# Substitutions in an Antibody Fv Against Archaeal Ribosomal Protein eS17

The surface covered by this antibody Fv lay on the small ribosomal subunit protein eS17 from Archaea. It took in a basic loop near the amino terminus, the helix that follows, and a second loop bearing both hydrophobic and acidic side chains.

Target sequence: MGRIRQGHVKRAARMLLETYPDKFSTDYEQNQHVLDELAIIESKPLKNRIAGYIVTLLKQKTKEV

Starting Fv: VH: QVQLVESGGGVVQPGRSLRLSCAASGFTFSDYIMHWVRQAPGKGLEWVAVISRDGKKKYSVDSVKGRFTISRDNSKNTLFLQMNSLRAEDTAVYYCAKTLFIDGGSYALDVWGQGTTVTVSS VL: QSVLTQPPSVSAAPGQKVTISCSGSSSILEDLYFSWYQQLPGTAPKLLIYDDDERPSGIPDRFSGSKSGTSTTLGITGLQTGDEADYYCGTYSIVGNKGVFGGGTKLTVL

Here is the predicted structure of the unmutated complex.
Amino acid sequence: MGRIRQGHVKRAARMLLETYPDKFSTDYEQNQHVLDELAIIESKPLKNRIAGYIVTLLKQKTKEV
Amino acid sequence: QVQLVESGGGVVQPGRSLRLSCAASGFTFSDYIMHWVRQAPGKGLEWVAVISRDGKKKYSVDSVKGRFTISRDNSKNTLFLQMNSLRAEDTAVYYCAKTLFIDGGSYALDVWGQGTTVTVSS
Amino acid sequence: QSVLTQPPSVSAAPGQKVTISCSGSSSILEDLYFSWYQQLPGTAPKLLIYDDDERPSGIPDRFSGSKSGTSTTLGITGLQTGDEADYYCGTYSIVGNKGVFGGGTKLTVL
């Protein structure tokens, strides 16, 4: 198992959300399926952390308005 | 000893095909994402293609899309690059490389083969 | 096509320090991890630095990496004649599923 870094998770989540803003939502499980279609992410813990951070970013955007 | 050995290069005319092989040993091949990288004579490195551990997801650089196909046979510890409709600009040394970590999240290619030379000329 | 710009060449005397830059104009590069590779004449590339500033086992600490914004830097101290090589930065984006390398920098040790 490769190493999982918070900086890596955060960088991937920001990039994916910026590139595909209409494909992600606050639905964590759906975001996992979307990631399976968009990228090679073989580590399930890494994928899950990215999907979770995308939810966090989307909730933060809602509150900033 | 972790090792990658490419083969199948040669001299061919434009429009022809070649199939490159990369034999892996000394590590659990099926655990790792694999890449092809090429280097034209006197030029820098150019990423060519990537394949997931199970071989189901494959991506390549736009200039070879539709012509080159990466594949793997995990039972034989072998990576492949099928190169169709070859062009002069495909002339290069072709390297296979493995990722440092099995998860593929970090772009780090820690083991490279020695390369196999493809020359496309009339 | 993302372009990573490296100086074509750098030189310094044995024992000195050198830095090699790698930069691009796209803001996406701020969010990517970079690696550095050494290619000695007639050989395959060898990984020197991954994840911007980490060294794999066996790479001496006189090789270092750093990143600021869209720019990354390889540092080499205590230069040796055996360090004469081409050096490449590289990155991979899971967005778009593509890798990219810089154009390479030739290091001459005078």

All structures and binding effects described here were computed, and they would have to be confirmed by experiment. Residues are numbered sequentially along each chain, not by an antibody scheme. Each mutant was made from, and compared with, the best design so far, called the parent.

## 1. Heavy-chain S52T

With heavy-chain S52T, the Fv was predicted to bind the target less tightly. The serine, in CDR-H2, had rested against target I40. Threonine's extra methyl group may have been hard to accommodate, but the mutant could not be placed reliably on the target, so the cause remained uncertain.

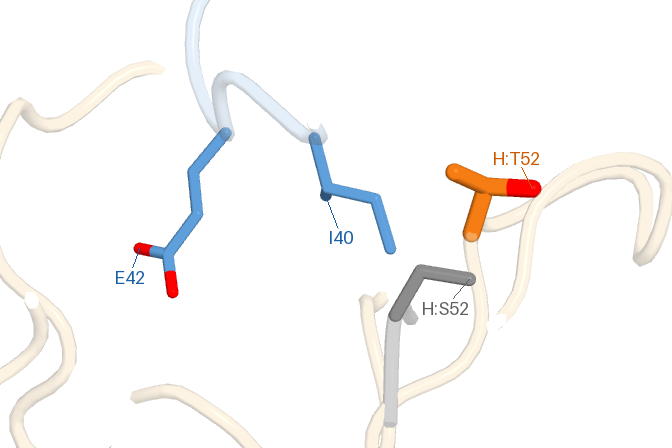
Heavy-chain S52T beside target I40 and E42, with the old side chain in gray, the new one in orange and target residues in blue. Here and below, any dashes link polar atoms that lie close in one sampled model; the text counts only contacts that most of the models share.

## 2. Heavy-chain F101D + light-chain D31Y

The computed effect of heavy-chain F101D + light-chain D31Y on binding, judged against the parent, was an improvement. In CDR-L1, the aspartate had formed a salt bridge with target R14 but lay near the like charge of target E18. Tyrosine hydrogen-bonded to that glutamate and lay against target R14 and M15, plausibly relieving repulsion while covering the helix. In CDR-H3, losing the phenylalanine ended its contact with target G2 and R3. Neither substitution could be credited alone, and both passed into the new parent.

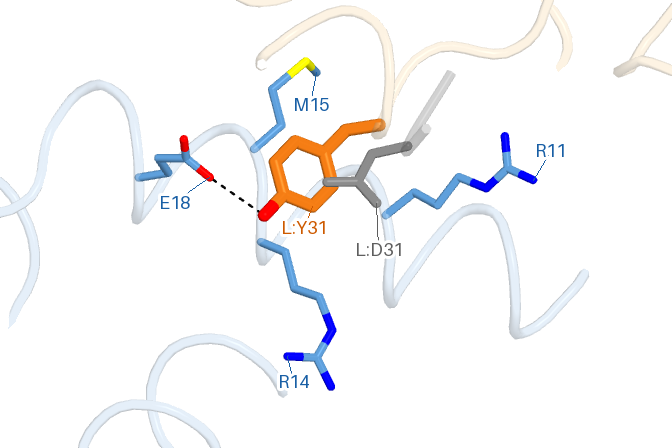
Light-chain D31Y with target R11, R14, M15 and E18.

## 3. Light-chain E30H + V95M

Versus the parent, the light-chain E30H + V95M mutant was predicted to be about as good a binder. Methionine in CDR-L3 covered the same patch as valine: target M15, L16, T19 and Y20. In CDR-L1, the glutamate had only grazed target R11, and histidine found no lasting contact. Nearby, light-chain I94 gained a hydrogen bond to the target backbone while light-chain N97 lost its own, changes that may have offset each other. The parent was kept.

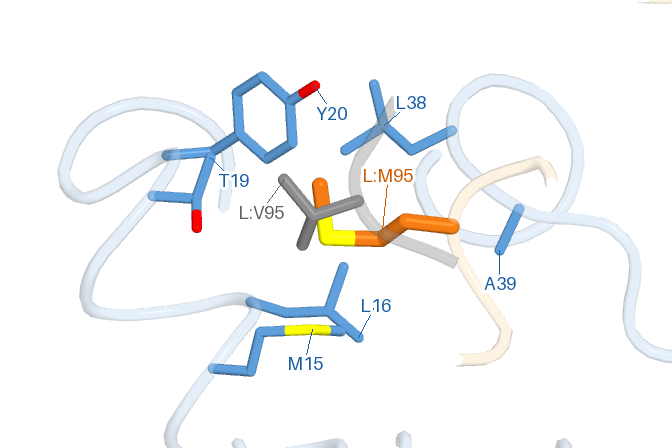
Light-chain V95M with target M15, L16, T19 and Y20.

## 4. Heavy-chain I51F + light-chain Y33S

In terms of predicted binding, heavy-chain I51F + light-chain Y33S made the Fv far inferior to the parent. The CDR-L1 tyrosine had lain across target G7, H8 and R11 and hydrogen-bonded to the helix backbone. Serine offered only a hydrogen bond to target R11. Heavy-chain position 51 had little contact before or after, so the missing ring seemed the likelier cause, although phenylalanine could also have disturbed CDR-H2.

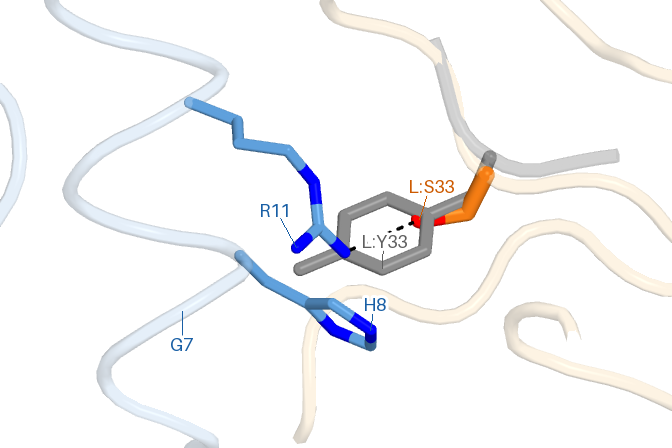
Light-chain Y33S with target G7, H8 and R11.

## 5. Light-chain S93E

With light-chain S93E, the modelled Fv appeared to bind less tightly. The CDR-L3 serine had just brushed target M15, and glutamate made no stable contact. So small a difference did not explain the decline, though an unpaired charge near a hydrophobic patch may have been costly.

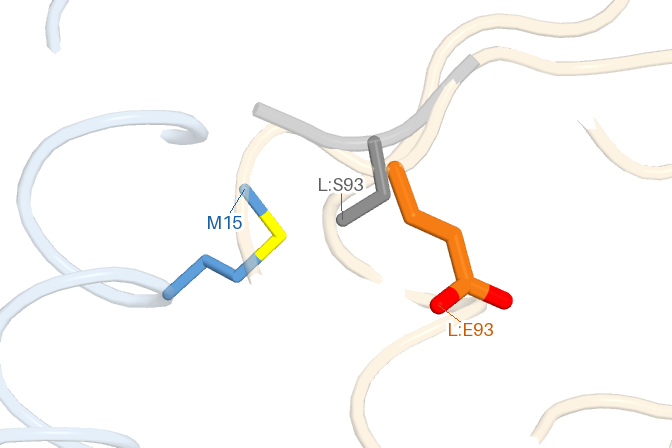
Light-chain S93E beside target M15.

## 6. Heavy-chain I33T

Judged against the parent, the predicted effect of heavy-chain I33T was an improvement in binding. The CDR-H1 isoleucine had pressed against target I40 and E42, whereas threonine hydrogen-bonded to the glutamate. A hydroxyl group presumably suited the neighbouring carboxylate better than a hydrocarbon did. This mutant became the parent.

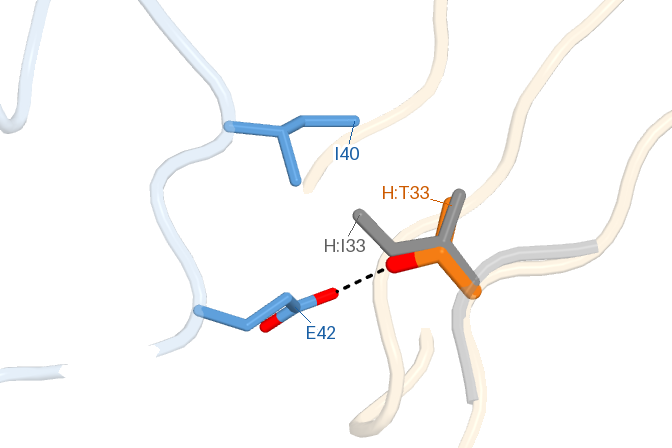
Heavy-chain I33T with target I40 and E42.

## 7. Light-chain I28K

Versus the parent, the light-chain I28K mutant was expected to be the weaker binder. Lysine preserved this CDR-L1 position's contact with target M15 and added a hydrogen bond to target T19. That bond probably failed to repay the cost of replacing a hydrophobic side chain with a flexible, charged one.

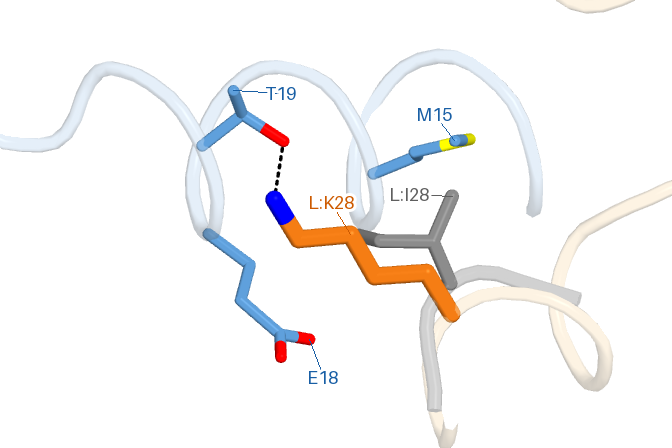
Light-chain I28K with target M15, E18 and T19.

## 8. Light-chain K98R

In terms of computed binding, light-chain K98R left the Fv on par with the parent. Neither side chain at this CDR-L3 position engaged the target consistently, and the positive charge was conserved, which probably accounted for the neutral result. The lysine was retained.

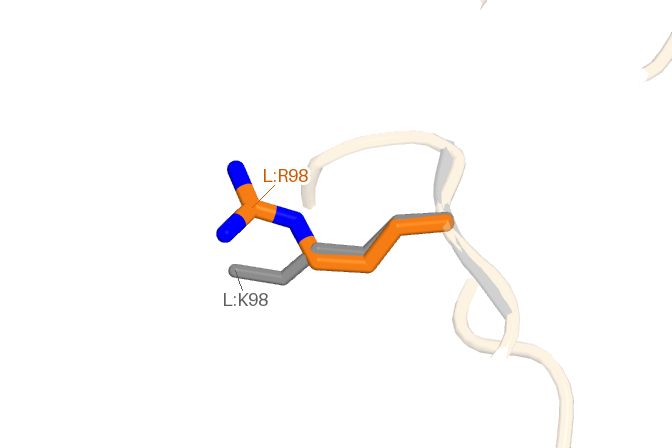
Light-chain K98R, with no target residue near enough to be drawn.

## 9. Light-chain Y33N

With light-chain Y33N, the Fv was predicted to hold the target less tightly. Asparagine hydrogen-bonded to target H8 and R11 but lacked the tyrosine's packing and its bonds to the helix backbone. The backbone of neighbouring light-chain L32 also lost its bond to target R11. Made alone, this substitution suggested that small polar groups could not stand in for the aromatic side chain.

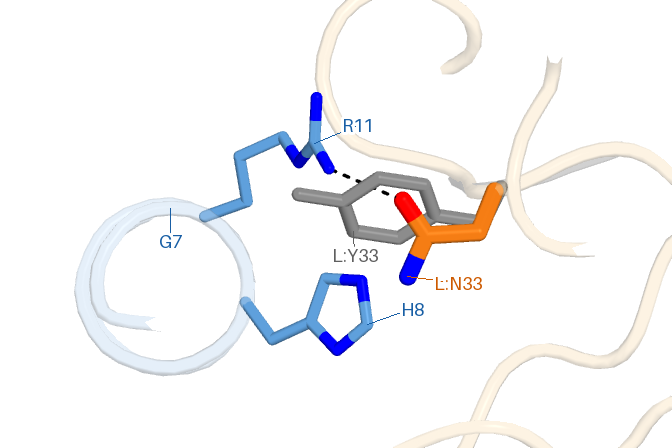
Light-chain Y33N with target G7, H8 and R11.

## 10. Heavy-chain K57E + light-chain V95Y

The modelled effect of heavy-chain K57E + light-chain V95Y was a large reduction in binding. The CDR-H2 lysine had donated hydrogen bonds to the backbone of target D36 and A39, which glutamate could not do. In CDR-L3, tyrosine engaged target Y20 but gave up valine's contacts with target M15, L16 and T19. Heavy-chain V50 and S52 also drew away from target I40. Either substitution, or both, could have been responsible.

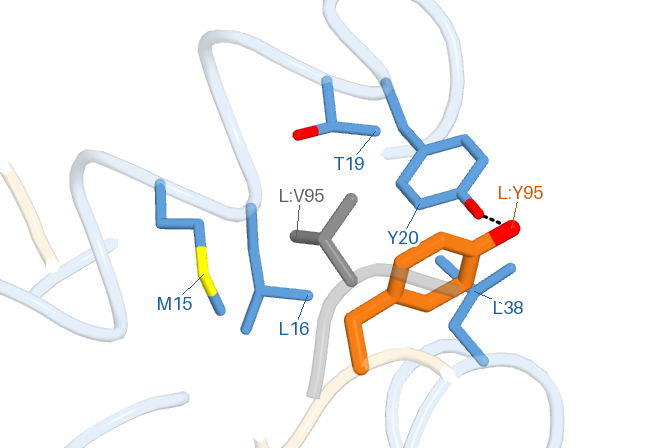
Light-chain V95Y with target M15, L16, T19, Y20 and L38.

## 11. Heavy-chain T99V + I102E

Versus the parent, the heavy-chain T99V + I102E mutant was predicted to be the stronger binder. Both positions lay in CDR-H3. The valine, like the threonine before it, had no persistent target contact, while the new glutamate settled against target E42 despite their like charges. Light-chain N97 gained contact with target A39, but target E42 lost its hydrogen bond with heavy-chain T33 and its salt bridge with heavy-chain R53. The contacts did not account for the gain. Both substitutions were carried forward.

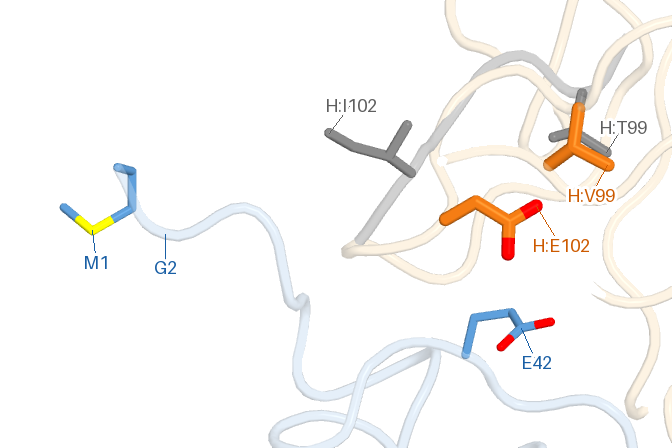
Heavy-chain T99V + I102E with target M1, G2 and E42.

## 12. Light-chain S93D

In terms of expected binding, light-chain S93D made the Fv far inferior to the parent. Aspartate, like serine, scarcely reached target M15, and light-chain N97 lost contact with target A39, too little to explain so large a drop. Because glutamate had also fared poorly here, a negative charge may have unsettled this part of CDR-L3.

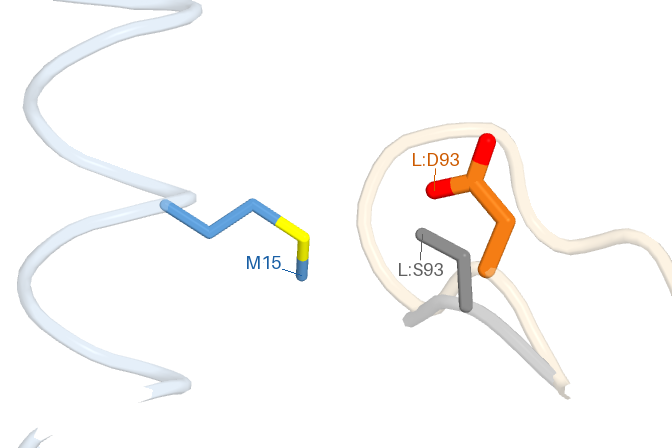
Light-chain S93D beside target M15.

## 13. Light-chain Y33L + N97Y

With light-chain Y33L + N97Y, the modelled Fv appeared to bind much less tightly. Leucine still touched target H8 and R11 but could not hydrogen-bond to the backbone of target G7 and H8. Likewise, the new CDR-L3 tyrosine lay against target A39 and I40 without asparagine's bonds to the backbone of target L38 and I40. Packing alone was apparently a poor replacement, although the two effects could not be separated.

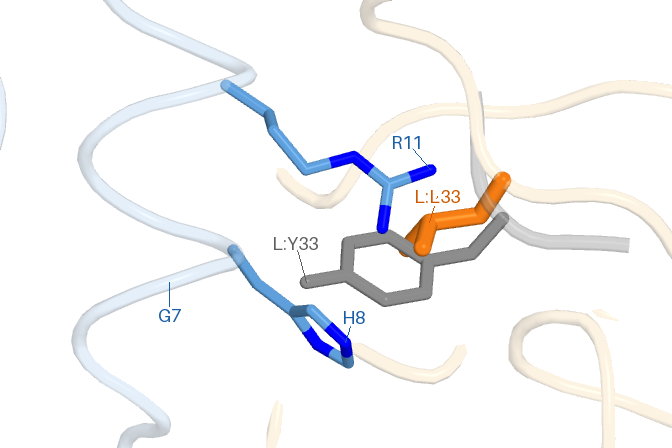
Light-chain Y33L with target G7, H8 and R11.

## 14. Heavy-chain Y59M + light-chain I28H

The computed effect of heavy-chain Y59M + light-chain I28H, judged against the parent, was a reduction in binding. Methionine in CDR-H2 lost the tyrosine's contact with target I40, and heavy-chain S52 also parted from that residue. In CDR-L1, histidine only skimmed target M15, where isoleucine had fitted closely. Looser packing at either hydrophobic site could have caused the decline.

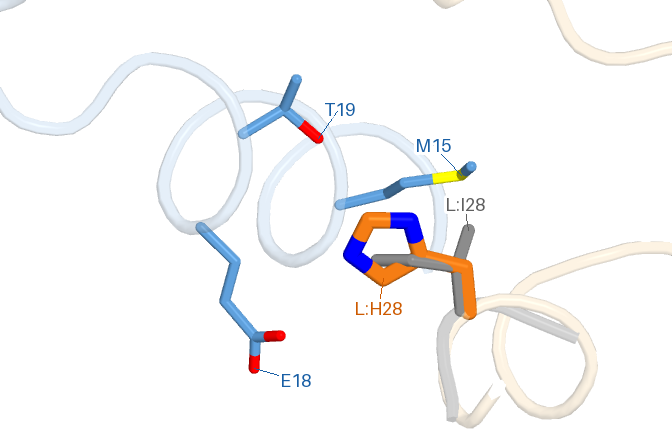
Light-chain I28H with target M15, E18 and T19.

## 15. Heavy-chain S52E

Versus the parent, the heavy-chain S52E mutant was predicted to be by far the weaker binder. Glutamate lost the serine's contact with target I40, and the Fv sat differently on the target. Together with the threonine result, this suggested a site with little spare room. Repulsion from target E42 may have added to the penalty.

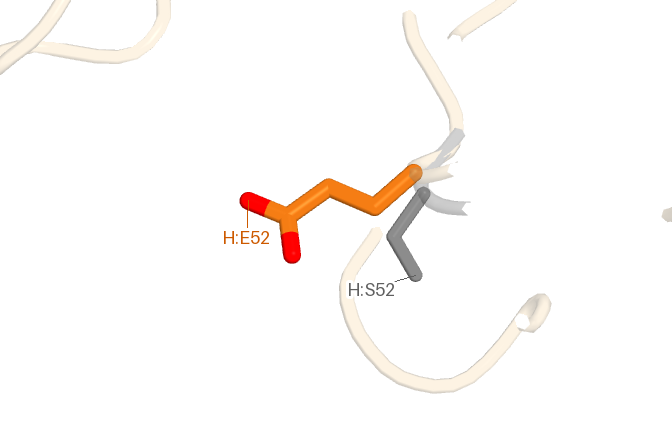
Heavy-chain S52E, with the parent laid onto the new pose and no target residue near enough to be drawn.

## 16. Light-chain I94E

In terms of predicted binding, light-chain I94E left the Fv greatly inferior to the parent. The CDR-L3 isoleucine had nestled against target L16 and I41, spanning helix and loop. No dependable arrangement emerged for the mutant complex, but burying a carboxylate between these hydrophobic residues would presumably have been unfavorable.

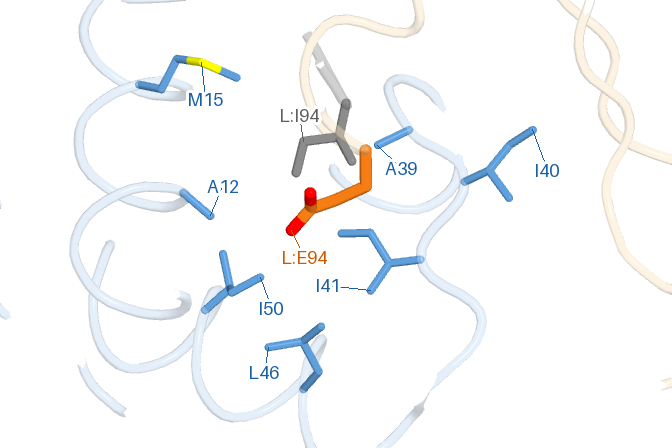
Light-chain I94E with target residues including A12, M15, I40 and I41.

## 17. Heavy-chain G104W + light-chain D51H

With heavy-chain G104W + light-chain D51H, the Fv was expected to bind far less tightly. Tryptophan in CDR-H3 spread over target R3, I4, R5 and H8, but histidine in CDR-L2 lost the aspartate's salt bridge to target R5 and hydrogen bond to target H8. Light-chain Y33 also disengaged from target G7. The lost polar contacts, strain from replacing a loop glycine, or both may have outweighed the added surface.

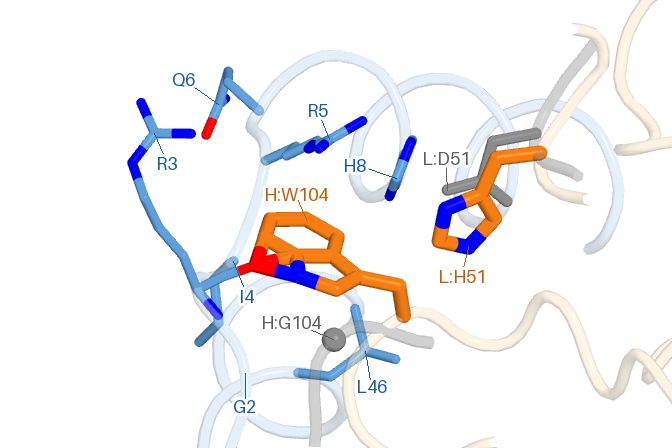
Heavy-chain G104W + light-chain D51H with target residues including R3, I4, R5 and H8.

## 18. Heavy-chain T33V + light-chain G96R

The predicted effect of heavy-chain T33V + light-chain G96R was a large reduction in binding. Valine placed a nonpolar group against target E42. In CDR-L3, the glycine had lightly touched target Y20, whereas arginine found no stable partner, and light-chain I94 lost contact with target I41. Removing the glycine may have reshaped that loop, but neither substitution was tested alone.

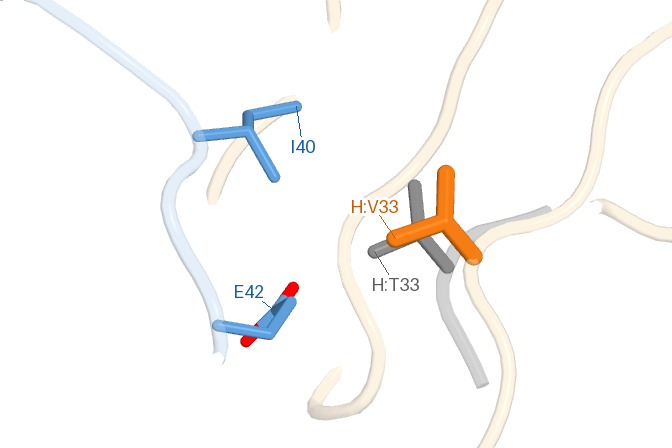
Heavy-chain T33V with target I40 and E42.

## The final design and the target's preferences

The best design was mutant 11, which carried heavy-chain I33T + T99V + F101D + I102E and light-chain D31Y. It was predicted to bind far better than the starting Fv, with moderate confidence in the modelled interface.

Final Fv: VH: QVQLVESGGGVVQPGRSLRLSCAASGFTFSDYTMHWVRQAPGKGLEWVAVISRDGKKKYSVDSVKGRFTISRDNSKNTLFLQMNSLRAEDTAVYYCAKVLDEDGGSYALDVWGQGTTVTVSS VL: QSVLTQPPSVSAAPGQKVTISCSGSSSILEYLYFSWYQQLPGTAPKLLIYDDDERPSGIPDRFSGSKSGTSTTLGITGLQTGDEADYYCGTYSIVGNKGVFGGGTKLTVL

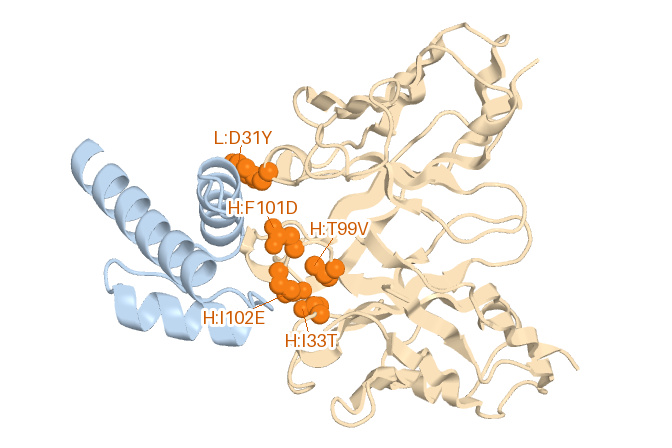
The final complex, with the target in pale blue, the Fv in pale orange and side chains that differ from the start as orange spheres.

Along the target helix, the predictions favored tyrosine at light-chain position 33, where it combined packing with hydrogen bonds to the target backbone. As part of a paired change, they also favored tyrosine over aspartate at light-chain position 31, beside target E18. The patch around target M15 and L16 was best served by hydrophobic side chains at light-chain positions 28, 94 and 95, while acidic light-chain D51, D52 and E54 complemented target R5 and R11.

At the loop around target I40, the favored designs kept a small serine at heavy-chain position 52 and an aromatic ring at heavy-chain position 59. Heavy-chain K57 and light-chain N97 supplied hydrogen bonds to the target backbone. Threonine was preferred to isoleucine at heavy-chain position 33, although its bond to target E42 did not persist.

The predictions disfavored acidic residues at light-chain positions 93 and 94, lysine at light-chain position 28, and larger side chains at heavy-chain position 52. Less certainly, since the evidence came from paired changes, they disfavored bulky replacements for heavy-chain G104 and light-chain G96. Overall, they favored preserving close hydrophobic packing and bonds to the target backbone over trading these for new side-chain contacts.